The target is a DmsE family decaheme c-type cytochrome from Shewanella.

Target sequence: MSLGILFFISFYGLATPWDTLTPEQLEQQLEQKFAEGKYSKKGADTCLMCHKKNEHVMAIFEGTHGQASHPQSPMANLQCEACHGPIGQHNRGGKEPMIAFGPNSQLPAASQNSVCLGCHNDAEQMAWHGSSHNLDEVACSDCHQVHVAQDPILAKENINTACTSCHLDAKADMNKRSSHPMKWDDMTCIDCHNPHGSMGESALNHTTINDTCYSCHADKRGPVLWEHAPVTENCANCH

Starting binder: MLEYKEITKEEALKDYNFIEDAHFGEDGSYFVVLKDKKTGEEYLLEIEEEVFEYFQKSDSPYNFKLYKL

Predicted starting complex, target first:
């Protein structure tokens, strides 16, 4: 009897020593590391002694957050530790946690997002706190990538696909309506919505749906001779 | 480029104290914290996965990378 040994390549990531911590225990350890404030003396070079062969780690230097010549960039300041927190004892025995991002992070989305919001707290992110995505525990890393040369979500051709990966009803409606050219990315979800929140209903860029429509359709603004209540309340009632 | 020097196991045992347990890096290498017996300066010894068993042997033919912390 010949037993064929099938080598299944497991796609499970290596467990870290802190994978058994609860989110609360992990947050407590990270808070203690911040309070102690033990930052590396060599910055990124200290991190790269161990992480230099990881292509994803090295990709940070290709993007805007990795440009040491840009004075507002993390890489011009605390470097890796600007996002991942102080190294502390992490490089001594490998048991002390660092801040991790993404779906495999044990940190709640709000804790992950707090790192981003330390710098990204005005303009487009001004209404983040209390927004639908904030309340639904959407992480910044659910949409954005930082360890890349160019964040794909910033490219117009990727926006509608990214939104409709979760918003399936909107995906179906885009196929049934012909009023706007959504199928070929000529118009995107963010032309009307701010995914970081807004003062408008459903994160619309303006306070009402009609005001959002009028930002492009100015000739539809104002009273008409036979204006009806459904049209005056919501442009979407007929379209 | 990261700066490093190369040492043998015999040199590491002679000139340094091993002050931390080896820990696994995500690239498959092992790392050990060494302290220079004379200067007190601290270093990170890299032991690549491919040669880890040879580091355990007394007559290892390999040179290992040593990074100053």
């Amino acid at each position: 009897m010949s037993l064929g040994i099938l080598f299944f390549i497991s796609f499970y990531g290596l467990a870290t020593p802190w994978d058994t911590l609860t989110p609360e225990q992990l947050e407590q350890q990270l808070e203690q590391k911040f309070a102690e404030g033990k930052y590396s003396k060599k910055g990124a070079d200290t991190c790269l002694m161990c992480h230099k062969k990881n292509e994803h780690v090295m990709a940070i230097f290709e993007g805007t957050h990795g440009q040491a010549s840009h004075p507002q960039s993390p890489m011009a300041n605390l470097q890796c530790e600007a996002c991942h927190g102080p190294i502390g004892q992490h490089n001594r025995g490998g048991k002390e946690p660092m801040i991790a991002f993404g779906p495999n992070s044990q940190l709640p989305a709000a804790s992950q997002n707090s790192v981003c919001l330390g710098c990204h707290n005005d303009a487009e992110q001004m209404a983040w706190h209390g927004s639908s995505h904030n309340l639904d525990e959407v992480a910044c890393s659910d949409c954005h990538q930082v360890h890349v040369a160019q964040d794909p979500i910033l490219a117009k051709e990727n926006i509608n696909t990214a939104c409709t990966s979760c918003h399936l009803d909107a995906k179906a409606d885009m196929n049934k309506r012909s009023s706007h050219p959504m199928k070929w990315d000529d118009m995107t979800c963010i032309d009307c919505h701010n995914p970081h929140g807004s003062m408008g209903e459903s994160a619309l860029n303006h306070t009402t749906i009609n005001d959002t429509c009028y930002s492009c359709h100015a000739d539809k603004r104002g009273p008409v001779l036979w204006e009806h209540a459904p049209v005056t309340e919501n442009c979407a009632n007929c379209h | 480029m990261l700066e490093y020097k190369e040492i043998t196991k015999e040199e590491a045992l002679k000139d340094y104290n091993f002050i931390e347990d080896a820990h696994f890096g995500e690239d498959g290498s092992y790392f050990v914290v060494l302290k220079d017996k004379k200067t007190g300066e601290e270093y990170l010894l890299e032991i690549e996965e491919e040669v880890f068993e040879y580091f355990q042997k007394s007559d290892s033919p390999y040179n290992f990378k040593l990074y100053k912390l």

Every structure and binding effect described here is a computational prediction, not a measurement.

Predicted affinity for the L2Y+I19W mutant falls far below that of the starting binder. In the starting complex, binder Leu2 rests against the target's helical Asp45 and Leu48, while binder Ile19 grazes target Arg92. The larger aromatic rings may not fit, but the mutant cannot be placed reliably on the target. The starting binder remains the current lead.

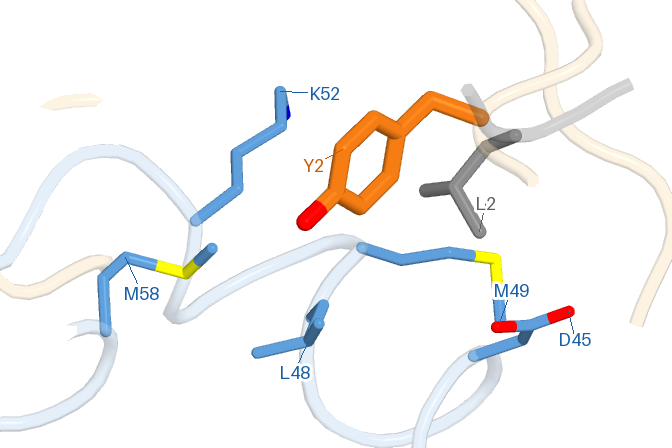
L2Y beside target Asp45, Leu48 and Lys52, with the old side chain in gray, the new in orange and target residues in blue. Only one of the repeated predictions is pictured each time, with dashes for its possible hydrogen bonds; the discussion ignores those that don't recur across predictions.

The F31Y+K68A mutant is predicted to be a much weaker binder than the current lead. It adds a hydroxyl to the ring that meets target Cys50 and shortens the lysine that makes a backbone hydrogen bond with target Lys42. No dependable pose emerges, and either substitution could be responsible.

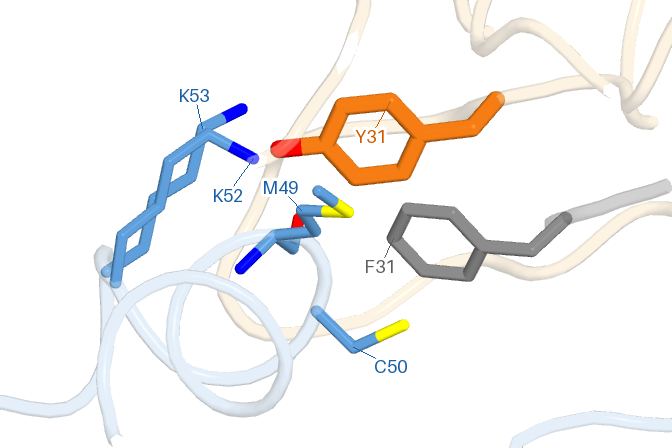
F31Y laid onto the earlier pose, near target Met49 and Cys50.

H23Y+V33H+L69Q greatly destabilizes the modelled complex. Binder His23 lies against target Gly93 and Gly94, while binder Val33 and Leu69 both brush Asn91 and Arg92 of the same target loop. Extra bulk or polarity may suit that loop poorly, though the new contacts are uncertain.

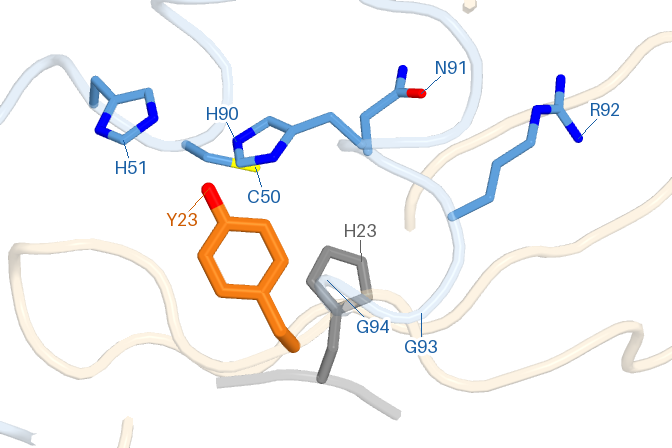
H23Y laid onto the earlier pose, beside the target loop from His90 to Gly94.

Computed affinity goes down for E26N+L44V. Binder Glu26 hydrogen bonds to target Asn54, and binder Leu44 makes hydrophobic contact with target Met49. Both replacements are shorter and might fall out of reach, but there is no trustworthy pose to confirm this.

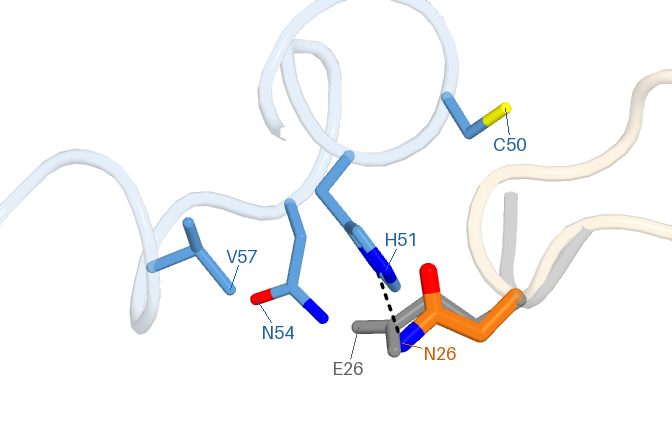
E26N near target Cys50, His51 and Asn54.

The F31W+L44V mutant is expected to bind far more weakly than the current lead. It enlarges the ring over target Cys50 and trims the side chain over neighbouring Met49, leaving the binding geometry unresolved. The loss exceeds that of the previous L44V mutant, which hints that tryptophan fits badly without isolating its effect.

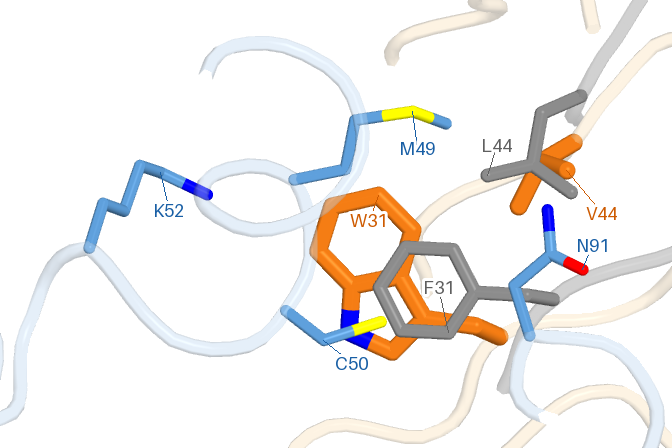
F31W+L44V around target Met49 and Cys50.

F31A+E42S strongly destabilizes the predicted complex. Alanine removes the ring that covers target Cys50, and serine removes the charge that pairs with target Arg92. Giving up both a nonpolar contact and a salt bridge plausibly explains why no clear binding mode remains.

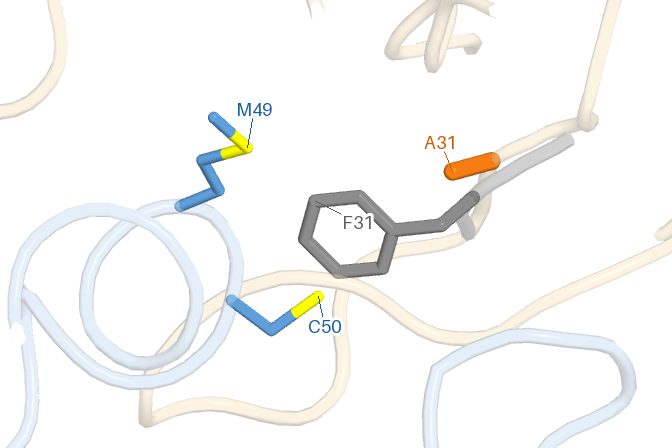
F31A laid onto the earlier pose, with target Met49 and Cys50.

Predicted affinity rises sharply for H23F+F24H+S29D, which becomes the current lead. Binder Ser29 only skims target Lys53, whereas Asp29 forms a salt bridge with it. Binder Phe23 lies along target Asn91, Arg92 and Gly93, where histidine meets Gly93 and Gly94. Position 24 has no lasting contact either way, but binder Phe18 and Val32 now reach target Phe7. The charge pair and the less polar ring are both plausible contributors.

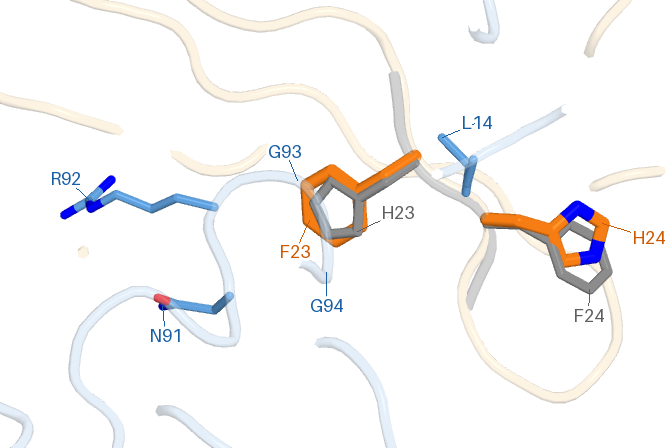
H23F+F24H near target Asn91 to Gly94, with the old binder laid onto the new pose.

The F18V+H24E mutant is a stronger predicted binder than the current lead and replaces it. Binder position 18 trades target Phe7 for Ile5, a reasonable partner for a small aliphatic side chain. Binder Glu24, like the histidine, holds no steady contact, and binder Phe23 lets go of target Asn91. These contacts do not clearly explain the gain.

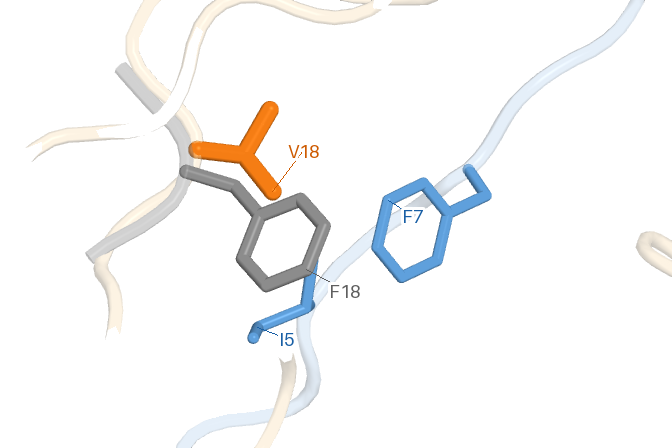
F18V with target Ile5 and Phe7.

K9L+F23H destabilizes the computed complex. Binder Lys9 leans on target Phe7, whereas leucine only grazes target Ile5. Histidine at 23 still meets target Gly93, but the binder shifts, its Asp21 leaving target Phe8 and its Leu69 leaving target Met49. The result fits a preference for phenylalanine at 23, although losing the long lysine could matter as much.

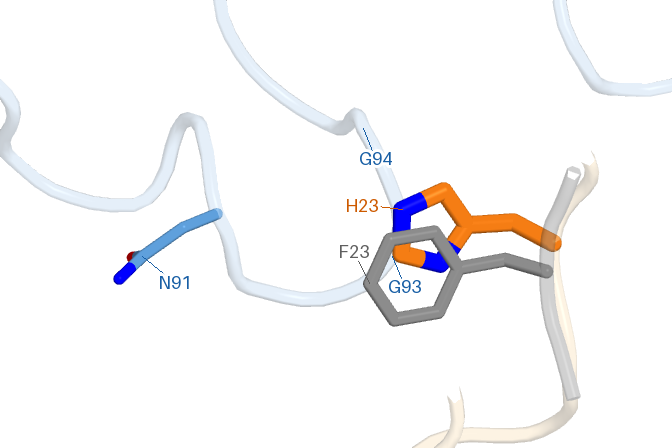
F23H beside target Asn91, Gly93 and Gly94.

Modelled affinity drops steeply for D21E+F55S+K68E. Binder Asp21 and Phe55 touch target Phe8 and Phe7 respectively, and neither replacement keeps its contact. Binder Glu68 forms a salt bridge with target Lys42 in place of the backbone hydrogen bond. The pose moves, adding contacts with target Cys50 and Arg92 but separating binder Glu46 and Leu69 from target Lys52 and Met49. The gains apparently cannot offset these losses.

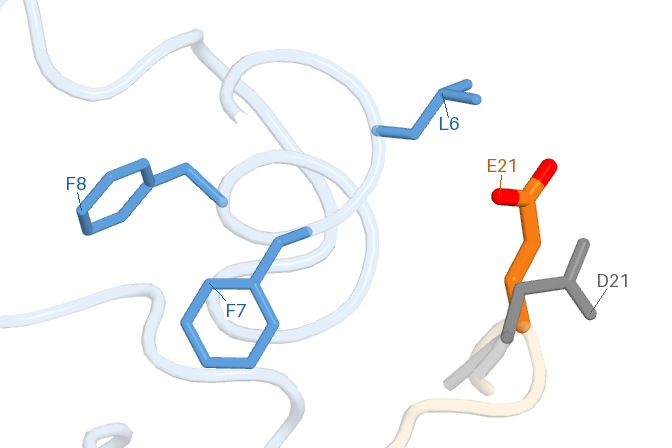
D21E near target Leu6, Phe7 and Phe8.

The L34V+F52S+F55M mutant is predicted to bind more weakly than the current lead. Binder position 55 moves from target Phe7 to Phe8, which binder Asp21 no longer touches. The altered pose also brings new contacts, including a salt bridge from binder Glu20 to target Arg92. Positions 34 and 52 have no stable target contact before or after, so shrinking these hydrophobic residues may instead disturb the binder's own fold.

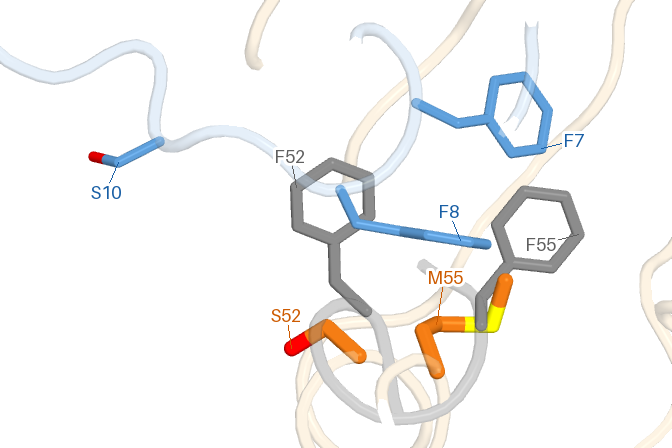
F52S+F55M with target Phe7, Phe8 and Ser10.

F23M+K68Q severely destabilizes the modelled complex. A flexible chain replaces the flat ring against target Gly93, and a neutral amide replaces the binder lysine next to target Lys42. Glycine leaves backbone exposed, which a ring may cover better, but the mutant's placement is too uncertain to assign a cause.

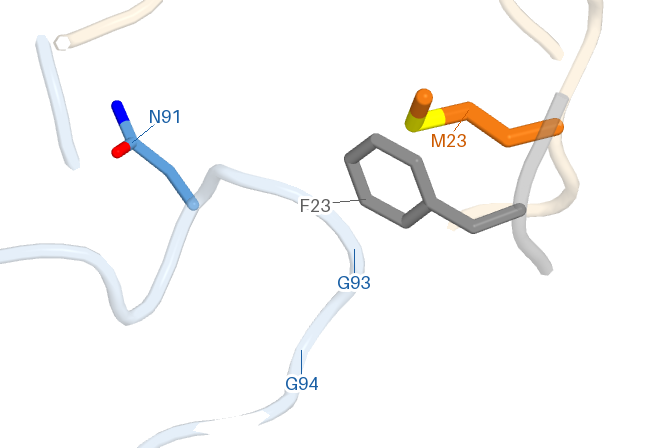
F23M laid onto the earlier pose, near target Asn91, Gly93 and Gly94.

Predicted affinity for V33D+F55W is far lower. Binder Asp33 keeps valine's contact with target Arg92 and adds a salt bridge, but Trp55 loses phenylalanine's hold on target Phe7. As the binder repositions, it gains some contacts with target Met49 and Arg92, while its Leu2, Glu20 and Asp21 part from target Leu48, Arg92 and Phe8. Again, a new charge pair seems insufficient when the surrounding fit changes.

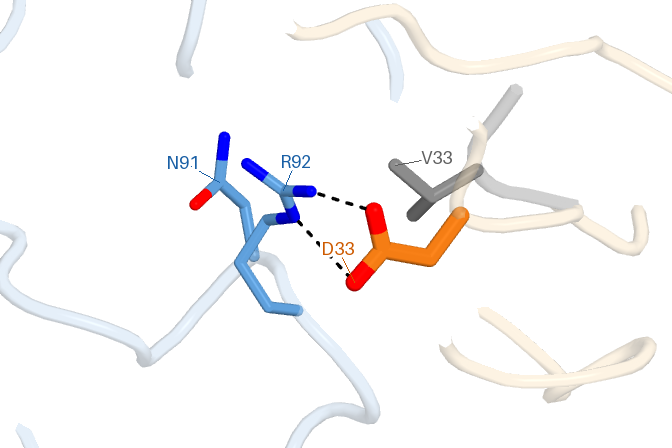
V33D beside target Asn91 and Arg92.

The N17D+E26P mutant is computed to be a stronger binder and becomes the current lead. Binder Glu26 hydrogen bonds to target His51 and Asn54; proline gives up those bonds and nestles against target Cys50 and His51. Binder Phe31 also gains target Met49, while position 17 has no regular partner in either form. Proline may stiffen the binder loop in a shape that suits this target helix.

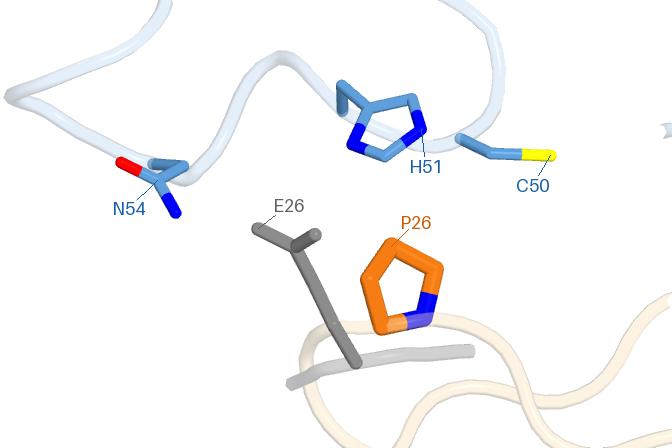
E26P with target Cys50, His51 and Asn54.

E20S+P26E destabilizes the predicted complex. Binder Glu20 lies along target Arg92 and pairs with target Lys95, whereas serine scarcely reaches Arg92. Glutamate at 26 recovers its hydrogen bonds to target His51 and Asn54, yet binder Leu13, Asp21 and Phe31 lose target Leu3, Ile5 and Met49. Both the missing salt bridge and the missing proline could contribute.

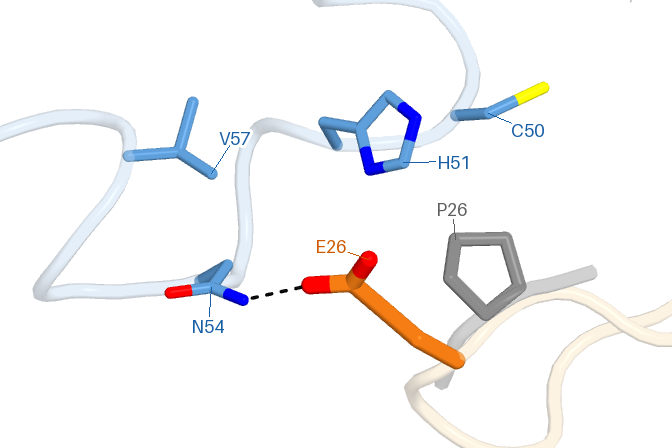
P26E near target Cys50, His51 and Asn54.

Expected affinity falls a long way for D29I+K68Y. Binder Ile29 still touches target Lys53 but cannot pair with its charge as aspartate does. Binder Tyr68 loses the backbone hydrogen bond and only brushes target Lys42 and Met49. The pose slides, taking binder Leu13 off target Leu3 and binder Asp27 off target Lys53, which suggests that one or both polar links help position the binder.

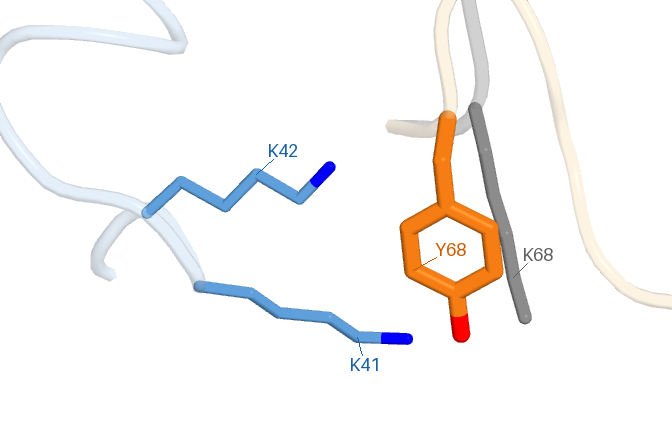
K68Y beside target Lys41 and Lys42.

The E24K+P26E+Y30F mutant is a weaker predicted binder than the current lead. Binder Lys24 gains only a glancing contact with target Tyr12, and position 30 remains without a steady partner. Binder Glu26 again exchanges target Cys50 for hydrogen bonds to His51 and Asn54, and binder Asp21 again loses target Ile5. This second decline with P26E strengthens the case for proline, though neither mutant isolates it.

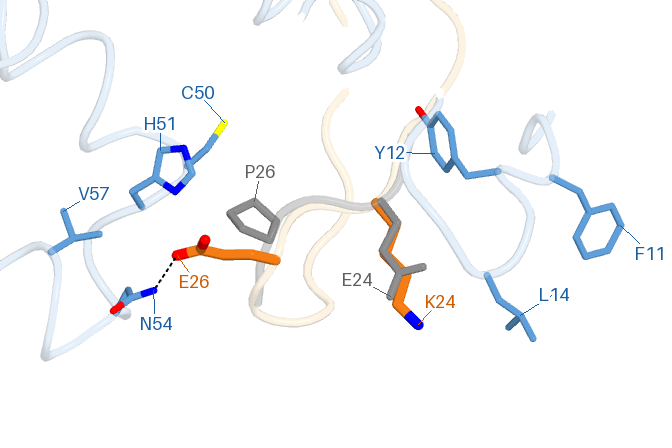
E24K+P26E with target Tyr12, Cys50, His51 and Asn54.

F31V+K57E+S58I greatly destabilizes the computed complex. Binder Phe31 covers target Met49 and Cys50, whereas valine just reaches Cys50. Binder Asp21 and Leu69 lose target Ile5 and Met49, although binder Asp27 gains a hydrogen bond to the backbone of target Lys53. Positions 57 and 58 make no sustained contact before or after, so the lost ring is the likeliest cause.

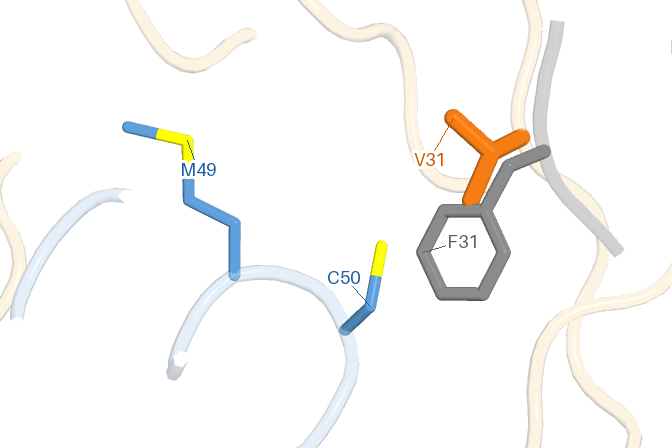
F31V with target Met49 and Cys50.

The best design overall carries N17D+F18V+H23F+F24E+E26P+S29D. It has a confidently modelled interface and is predicted to bind far better than the starting binder.

Final binder: MLEYKEITKEEALKDYDVIEDAFEGPDGDYFVVLKDKKTGEEYLLEIEEEVFEYFQKSDSPYNFKLYKL

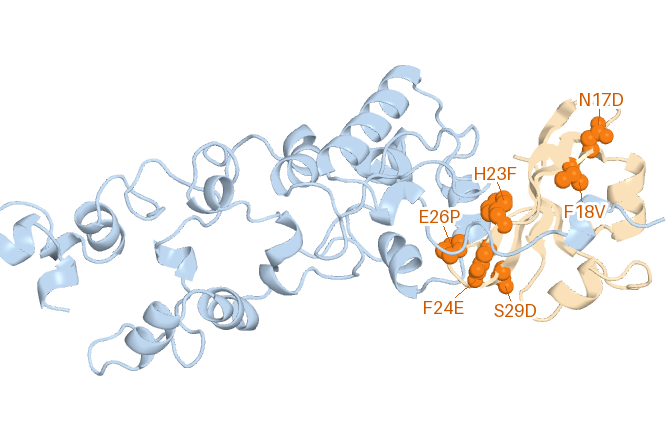
The whole final complex, with the target pale blue, the binder pale orange and side chains that differ from the start as orange spheres.

The predictions favor a nonpolar centre over target Met49, Cys50 and His51, supplied by binder Phe31, Leu44, Tyr67, Leu69 and Pro26. They also favor binder Phe23 against target Gly93, Val33 against target Arg92 and Leu2 against target Leu48. Around this centre, the target's basic residues are best matched by acids: binder Asp29 for Lys53, Glu46 for Lys52, Glu42 for Arg92 and Glu20 for Lys95. Binder Lys68 is worth keeping too. Although its hydrogen bond with target Lys42 is a backbone one, every mutant carrying alanine, glutamate, glutamine or tyrosine there fares far worse.

The predictions disfavor making binder Phe31 larger, smaller or more polar, removing the paired acids, replacing Phe55, and trading Pro26 for glutamate's hydrogen bonds. An added salt bridge appears to be a poor bargain when the binder shifts and sheds established contacts. Because every mutant combines substitutions, these preferences are inferences, best supported where the pattern repeats, at binder positions 23, 26, 31 and 68.